Biochemist: What are we starting from?

Structural biologist: A nanobody against a type II toxin-antitoxin system RelE/ParE family toxin from Endozoicomonas. All structures and binding effects here are computed, not measured.

Biochemist: The target sequence is: MKVRLSVAARDDYRKIATYLDEHCPAVTDRILDTLKFNLDRLQDHPMAGNKVGRYRKIQVVGTPYVMYYLLTTSELLVVRIFHEKQKR

The starting binder, numbered sequentially along its chain, is: QVQLVESGGGLVQAGGSLRLSCAASGSISSNHLMGWYRQAPGKQRELVAAIRNLVIIKYADSVKGRFTLSRDNAKNTVYLQMNSLKPEDTAVYYCNVRSGGNYWGQGTQVTVSS

Predicted starting complex, target first:
């Protein structure tokens, strides 16, 4: 199954990286690599996230971030990446 | 440790184009920040463009719309396509990787003549 980031998720990635580089520069690389590791695992286990309406939601283990994604027949589309304290 | 190999600089007339390349080797991930800085004589080194993975983090305002940064993750190589070059783009361009520390290339001269 192919994994792809939406435009909005790419913007979320940019904002997360920029925030971490400004406030916690020592951890940026680790957090982003952990996000990638969890995406690679999700490619193998696409149903691992909890259903939330049409989306699935999964905690990115080892980070304070949550991914929302959609599944199609051929593709896993990450639609948003939020900090776990970002409600709604 | 990270090693950087830069290429692509040179002399070009105003309005012309150049493409810079920087290949990184060693302990580097696709998410590490890579980019280009430049330094003209008598000026401080300034950021030109930076990328993590395939996501552009920043362009300097002075190069937006004219320069395009891209990355080949399989080769850990970034490319800076510089179009519509101006004499004020004349500088030494340095590749940079941030991976626990800052690693710099030796620099490549770009000279834009009028």
């Amino acid at each position: 199954m192919k994994v792809r980031l939406s435009v909005a998720a790419r913007d979320d990635y940019r904002k997360i990286a920029t925030y971490l580089d400004e406030h916690c520069p020592a951890v940026t690389d680790r957090i982003l690599d952990t996000l990638k590791f969890n995406l690679d695992r999700l490619q193998d286990h696409p149903m691992a996230g909890n259903k939330v309406g049409r989306y699935r939601k999964i905690q990115v283990v080892g980070t304070p971030y949550v991914m929302y994604y959609l599944l199609t027949t051929s593709e896993l589309l990450v639609v948003r990446i939020f900090h776990e304290k970002q409600k709604r | 440790q990270v090693q950087l190999v830069e290429s692509g600089g040179g002399l070009v007339q105003a309005g012309g184009s150049l493409r810079l390349s920087c290949a990184a080797s060693g302990s580097i991930s696709s998410n590490h920040l890579m980019g280009w800085y430049r330094q003209a004589p008598g000026k401080q080194r300034e950021l030109v463009a930076a990328i993590r993975n395939l996501v552009i983090i920043k362009y300097a305002d002075s190069v937006k719309g004219r320069f395009t940064l891209s990355r080949d993750n399989a080769k850990n190589t970034v490319y800076l396509q510089m179009n519509s070059l101006k004499p004020e783009d004349t500088a030494v361009y340095y590749c940079n990787v941030r991976s626990g520390g800052n690693y710099w290339g030796q620099g490549t001269q770009v000279t834009v003549s009028s």

How does it sit?

Structural biologist: Against a largely helical surface. In CDR1, S29 hydrogen-bonds to target D33, and H32 rests against D29. Binder N31 hydrogen-bonds to Y13, D33 and the backbone of L32. In CDR2, R52 forms salt bridges with target D21 and D29 and lies against Y13, T28 and L32. Binder V55 touches Y13 and R14, and I57 touches R14.

Biochemist: Evaluate I to R at binder position 57.

Structural biologist: Predicted affinity falls sharply. The isoleucine rests on target R14, and the variant has no reliable docked arrangement. Placing one positive charge beside another is a plausible cause.

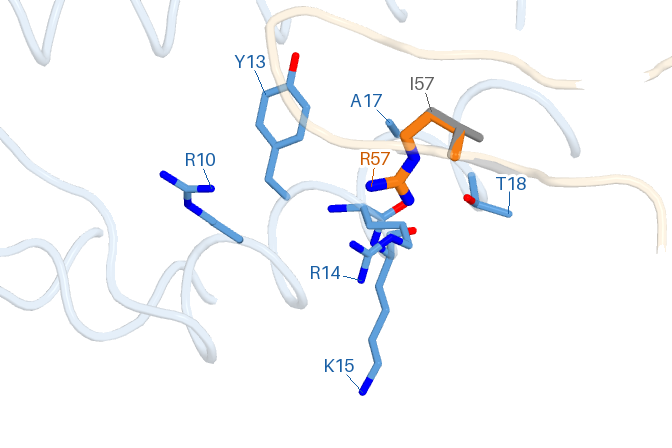
I to R at 57, overlaid on the earlier pose near R14, with the old side chain gray, the new orange and target residues blue. Only one of the repeated predictions is pictured each time, with dashes for its possible hydrogen bonds; the text counts only contacts that most of the models share.

Biochemist: Is I to H there bad news?

Structural biologist: Yes, modelled binding suffers badly, again without a dependable pose. Histidine is mostly uncharged, so repulsion cannot be the whole story. Both mutations probably sacrifice a nonpolar fit against target R14.

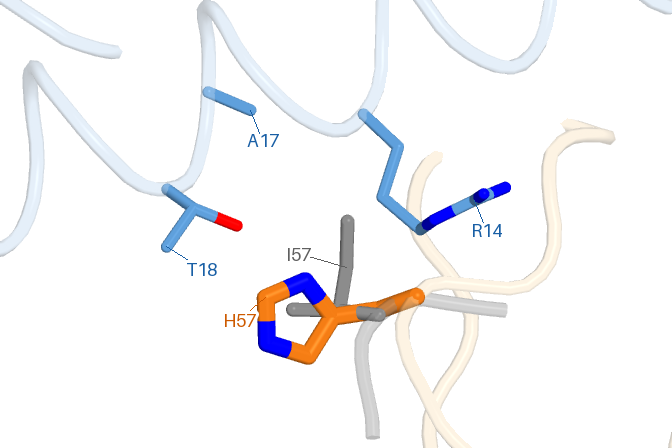
I to H at 57, with target R14, A17 and T18.

Biochemist: Your verdict on N to W at position 31?

Structural biologist: A major hindrance to predicted binding. The model cannot place this variant with confidence. Tryptophan is probably too bulky to reproduce asparagine's hydrogen bonds to target Y13, L32 and D33.

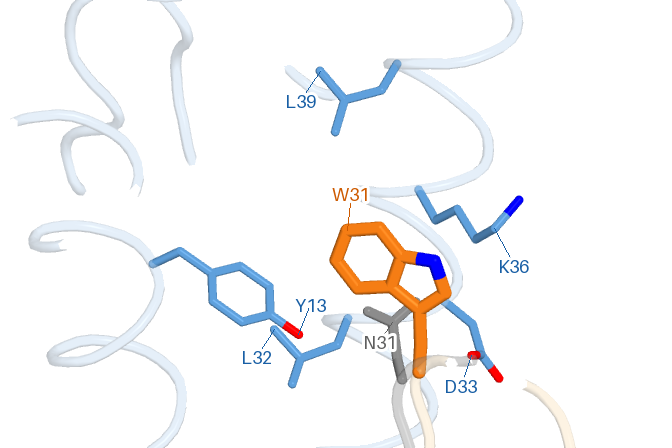
N to W at 31, with target Y13, L32 and D33.

Biochemist: Does R to G at position 98, in CDR3, gain or lose affinity?

Structural biologist: It loses a great deal of predicted affinity, and the pose becomes uncertain. The arginine only grazes target D29, so contacts explain little. Its charge may suit this acidic patch.

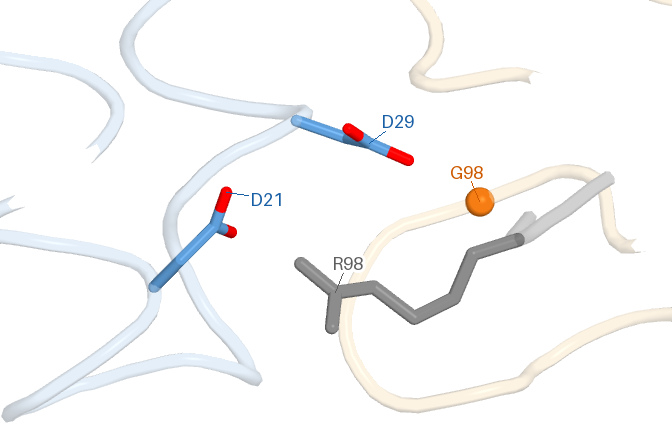
R to G at 98, with target D21 and D29.

Biochemist: What is the effect of N to Q at position 31?

Structural biologist: Computed affinity decreases. Glutamine keeps the hydrogen bond to target Y13 and touches L32, D33 and K36, but the bonds to D33 and the L32 backbone disappear. Its extra carbon probably misplaces the amide.

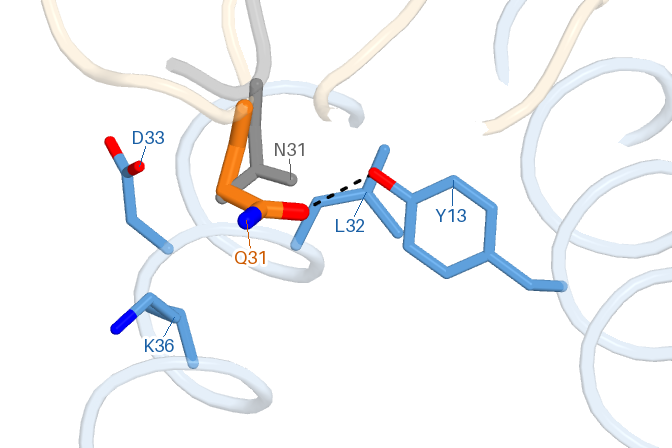
N to Q at 31, with target Y13, L32, D33 and K36.

Biochemist: Frankly, does I to P at position 56 spell trouble?

Structural biologist: Yes, expected binding drops steeply, with no convincing pose. The isoleucine merely brushes target R14. Proline restricts the backbone and removes its amide hydrogen, so it may distort CDR2.

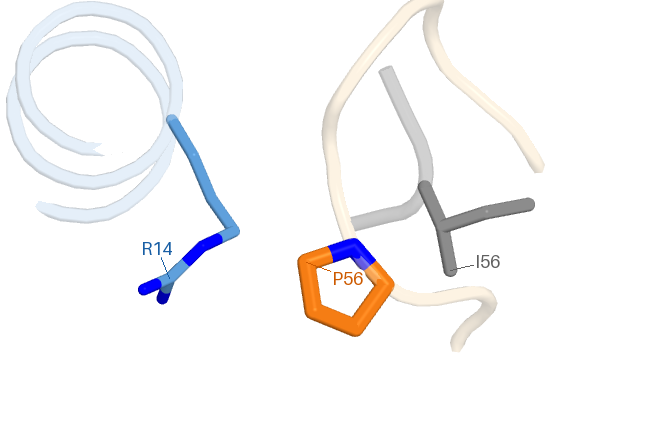
I to P at 56, with target R14.

Biochemist: Is S to G at position 30 a help, a hindrance or neither?

Structural biologist: A large hindrance, by prediction. Serine hardly reaches target K36, and glycine makes no lasting contact. That small difference cannot explain the outcome, though glycine might loosen CDR1.

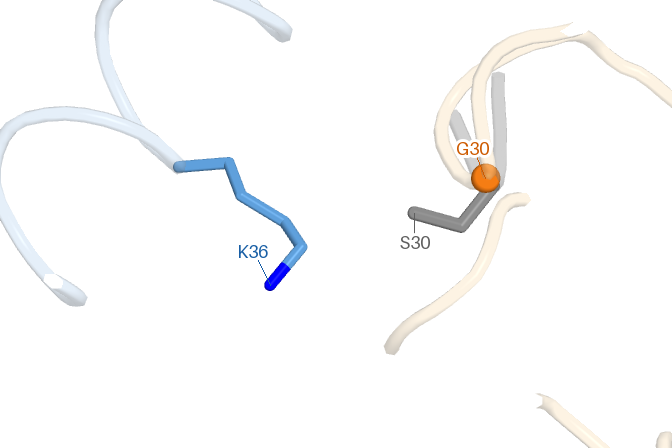
S to G at 30, with target K36.

Biochemist: How does R to I at position 52 compare with the best design so far?

Structural biologist: It loses much of its modelled affinity and finds no trustworthy pose. Isoleucine has neither the reach nor the charge for arginine's salt bridges to target D21 and D29.

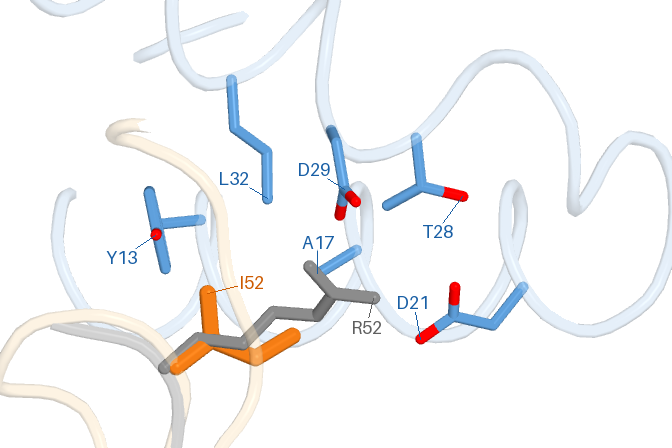
R to I at 52, overlaid on the earlier pose near target D21 and D29.

Biochemist: Assess R to Y at the same position.

Structural biologist: Predicted affinity decreases greatly, and the docking is again unresolved. Tyrosine can donate a hydrogen bond, but that apparently cannot replace a positive charge between the target's aspartates.

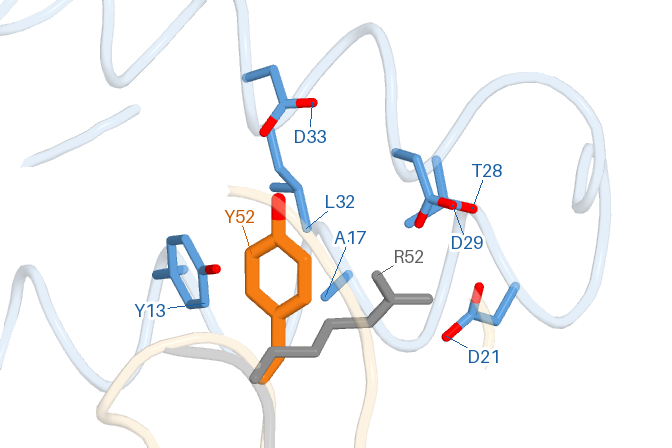
R to Y at 52, overlaid on the earlier pose near target Y13, D21 and D29.

Biochemist: Is R to W there bad for binding?

Structural biologist: Yes, computed binding suffers heavily, with no settled pose. Tryptophan offers a broad surface for target Y13 and L32, but like the other replacements it cannot form the salt bridges.

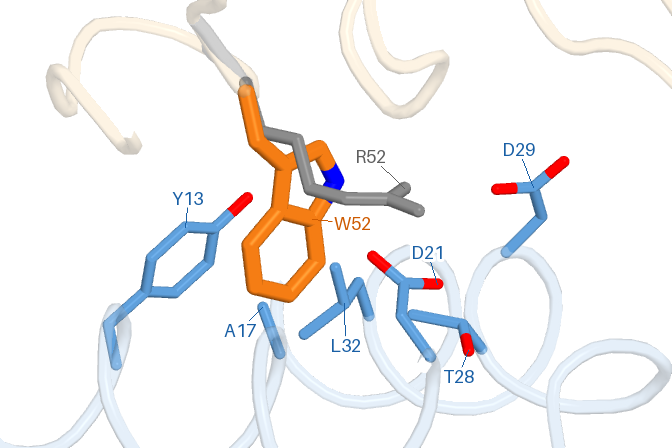
R to W at 52, overlaid on the earlier pose near target Y13, D21, D29 and L32.

Biochemist: What's your verdict on N to W at position 53?

Structural biologist: A help to predicted binding, making this the best design so far. Asparagine only skims target Y13, whereas tryptophan nestles against L5, Y13, K36 and L39. Its rings probably cover a hydrophobic patch that includes the lysine's carbon chain.

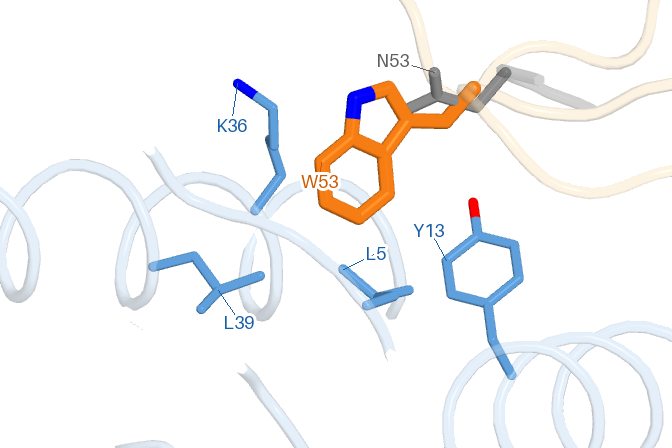
N to W at 53, with target L5, Y13, K36 and L39.

Biochemist: With W53 in place, does N to T at position 31 gain or lose?

Structural biologist: Neither; modelled affinity is about the same, and N31 stays. Threonine gives up the hydrogen bonds to target Y13 and the L32 backbone, but touches L32 and K36 and still bonds to D33. Glutamine loses that D33 bond, which suggests it is the more important one.

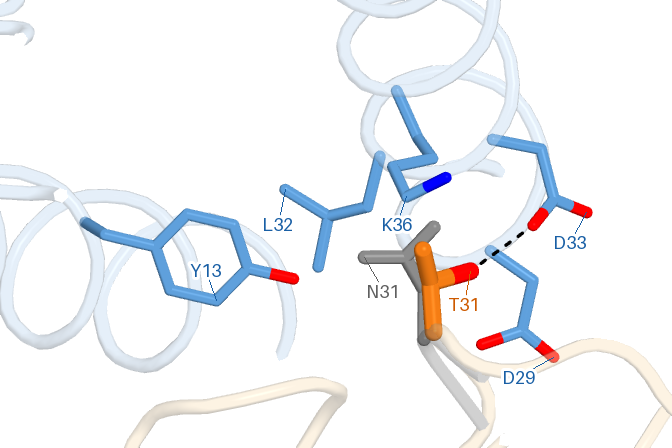
N to T at 31, with target Y13, L32, D33 and K36.

Biochemist: Evaluate L to I at position 54.

Structural biologist: Predicted affinity increases, and I54 joins W53 in the best design so far. Leucine has only a glancing contact with target R10, while isoleucine settles against L5. Branching closer to the backbone seems to extend the nonpolar contact beside W53.

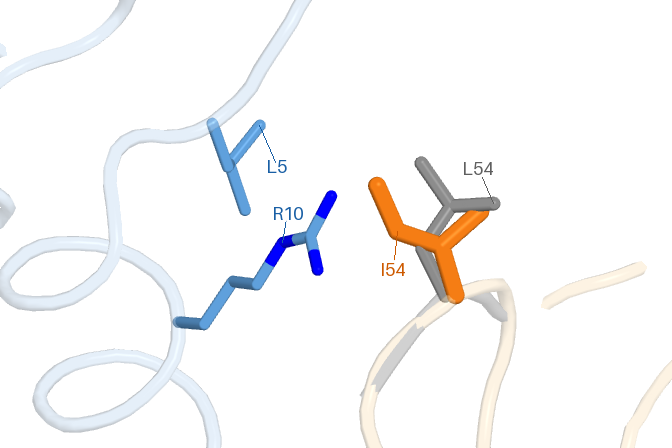
L to I at 54, with target L5 and R10.

Biochemist: Is W to G at position 53 bad news?

Structural biologist: Yes, expected binding falls a long way, so W53 stays. Glycine abandons target L5, K36 and L39 and scarcely meets Y13. Binder N31 also stops packing against D33, so the tryptophan may help seat CDR1 too.

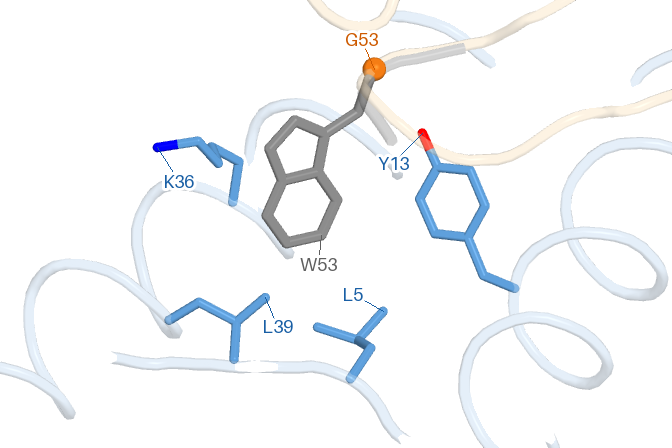
W to G at 53, with target L5, Y13, K36 and L39.

Biochemist: Does N to D at position 31 help or hinder?

Structural biologist: It hinders predicted binding. Aspartate retains the hydrogen bond to target Y13 and touches L32, D33 and K36, but loses the bonds to D33 and the L32 backbone. It also brings a negative charge close to D33, which probably repels it.

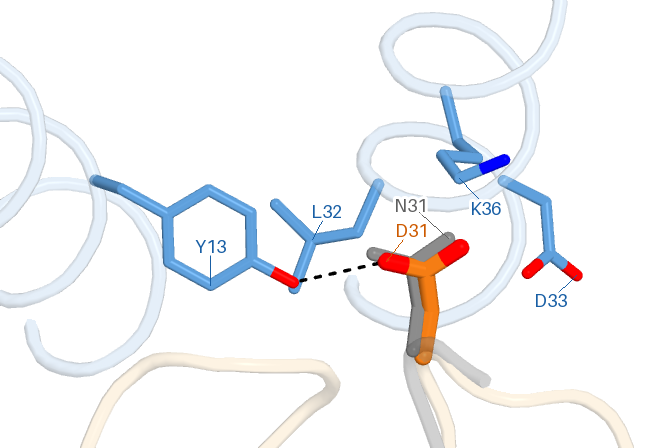
N to D at 31, with target Y13, L32, D33 and K36.

Biochemist: Does S to R at position 99 gain or lose affinity?

Structural biologist: Neither; computed affinity is essentially conserved, and S99 stays. Both residues just graze target D29, and the added charge forms no salt bridge.

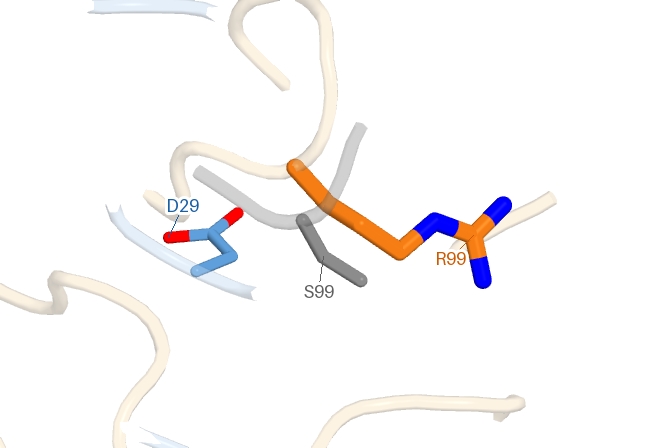
S to R at 99, with target D29.

Biochemist: Which design is best overall?

Structural biologist: The one combining N to W at position 53 with L to I at position 54: QVQLVESGGGLVQAGGSLRLSCAASGSISSNHLMGWYRQAPGKQRELVAAIRWIVIIKYADSVKGRFTLSRDNAKNTVYLQMNSLKPEDTAVYYCNVRSGGNYWGQGTQVTVSS

It is predicted to bind far better than the start, with a confidently modelled interface. Here binder R98 also forms a salt bridge with target D21, the I56 backbone hydrogen-bonds to R14, and V55 reaches R10.

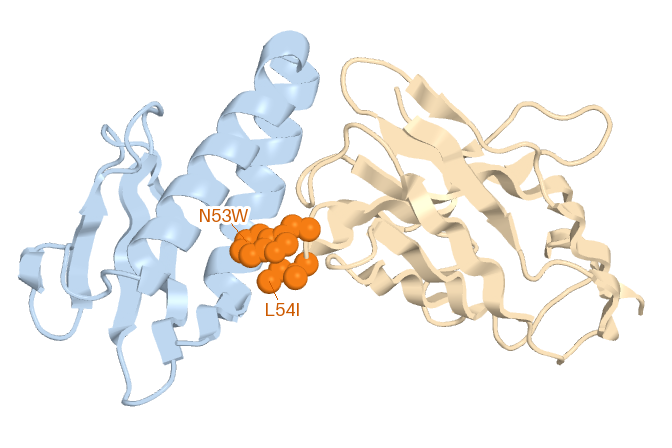
The final complex, with the target pale blue, the binder pale orange and the changed side chains at 53 and 54 as orange spheres.

Biochemist: So what does this target want from a binder?

Structural biologist: The predictions favor a large aromatic at binder position 53, covering target L5, Y13, K36 and L39, with isoleucine at 54 against L5. They favor arginine at 52 and 98 for the acidic patch of D21 and D29, and nonpolar side chains at 55 and 57 along R14. Position 31 suits a small, neutral residue that hydrogen-bonds to D33, such as asparagine or threonine.

They disfavor longer or acidic residues at 31, uncharged ones at 52, arginine or histidine at 57, proline at 56, and glycine at 30, 53 or 98.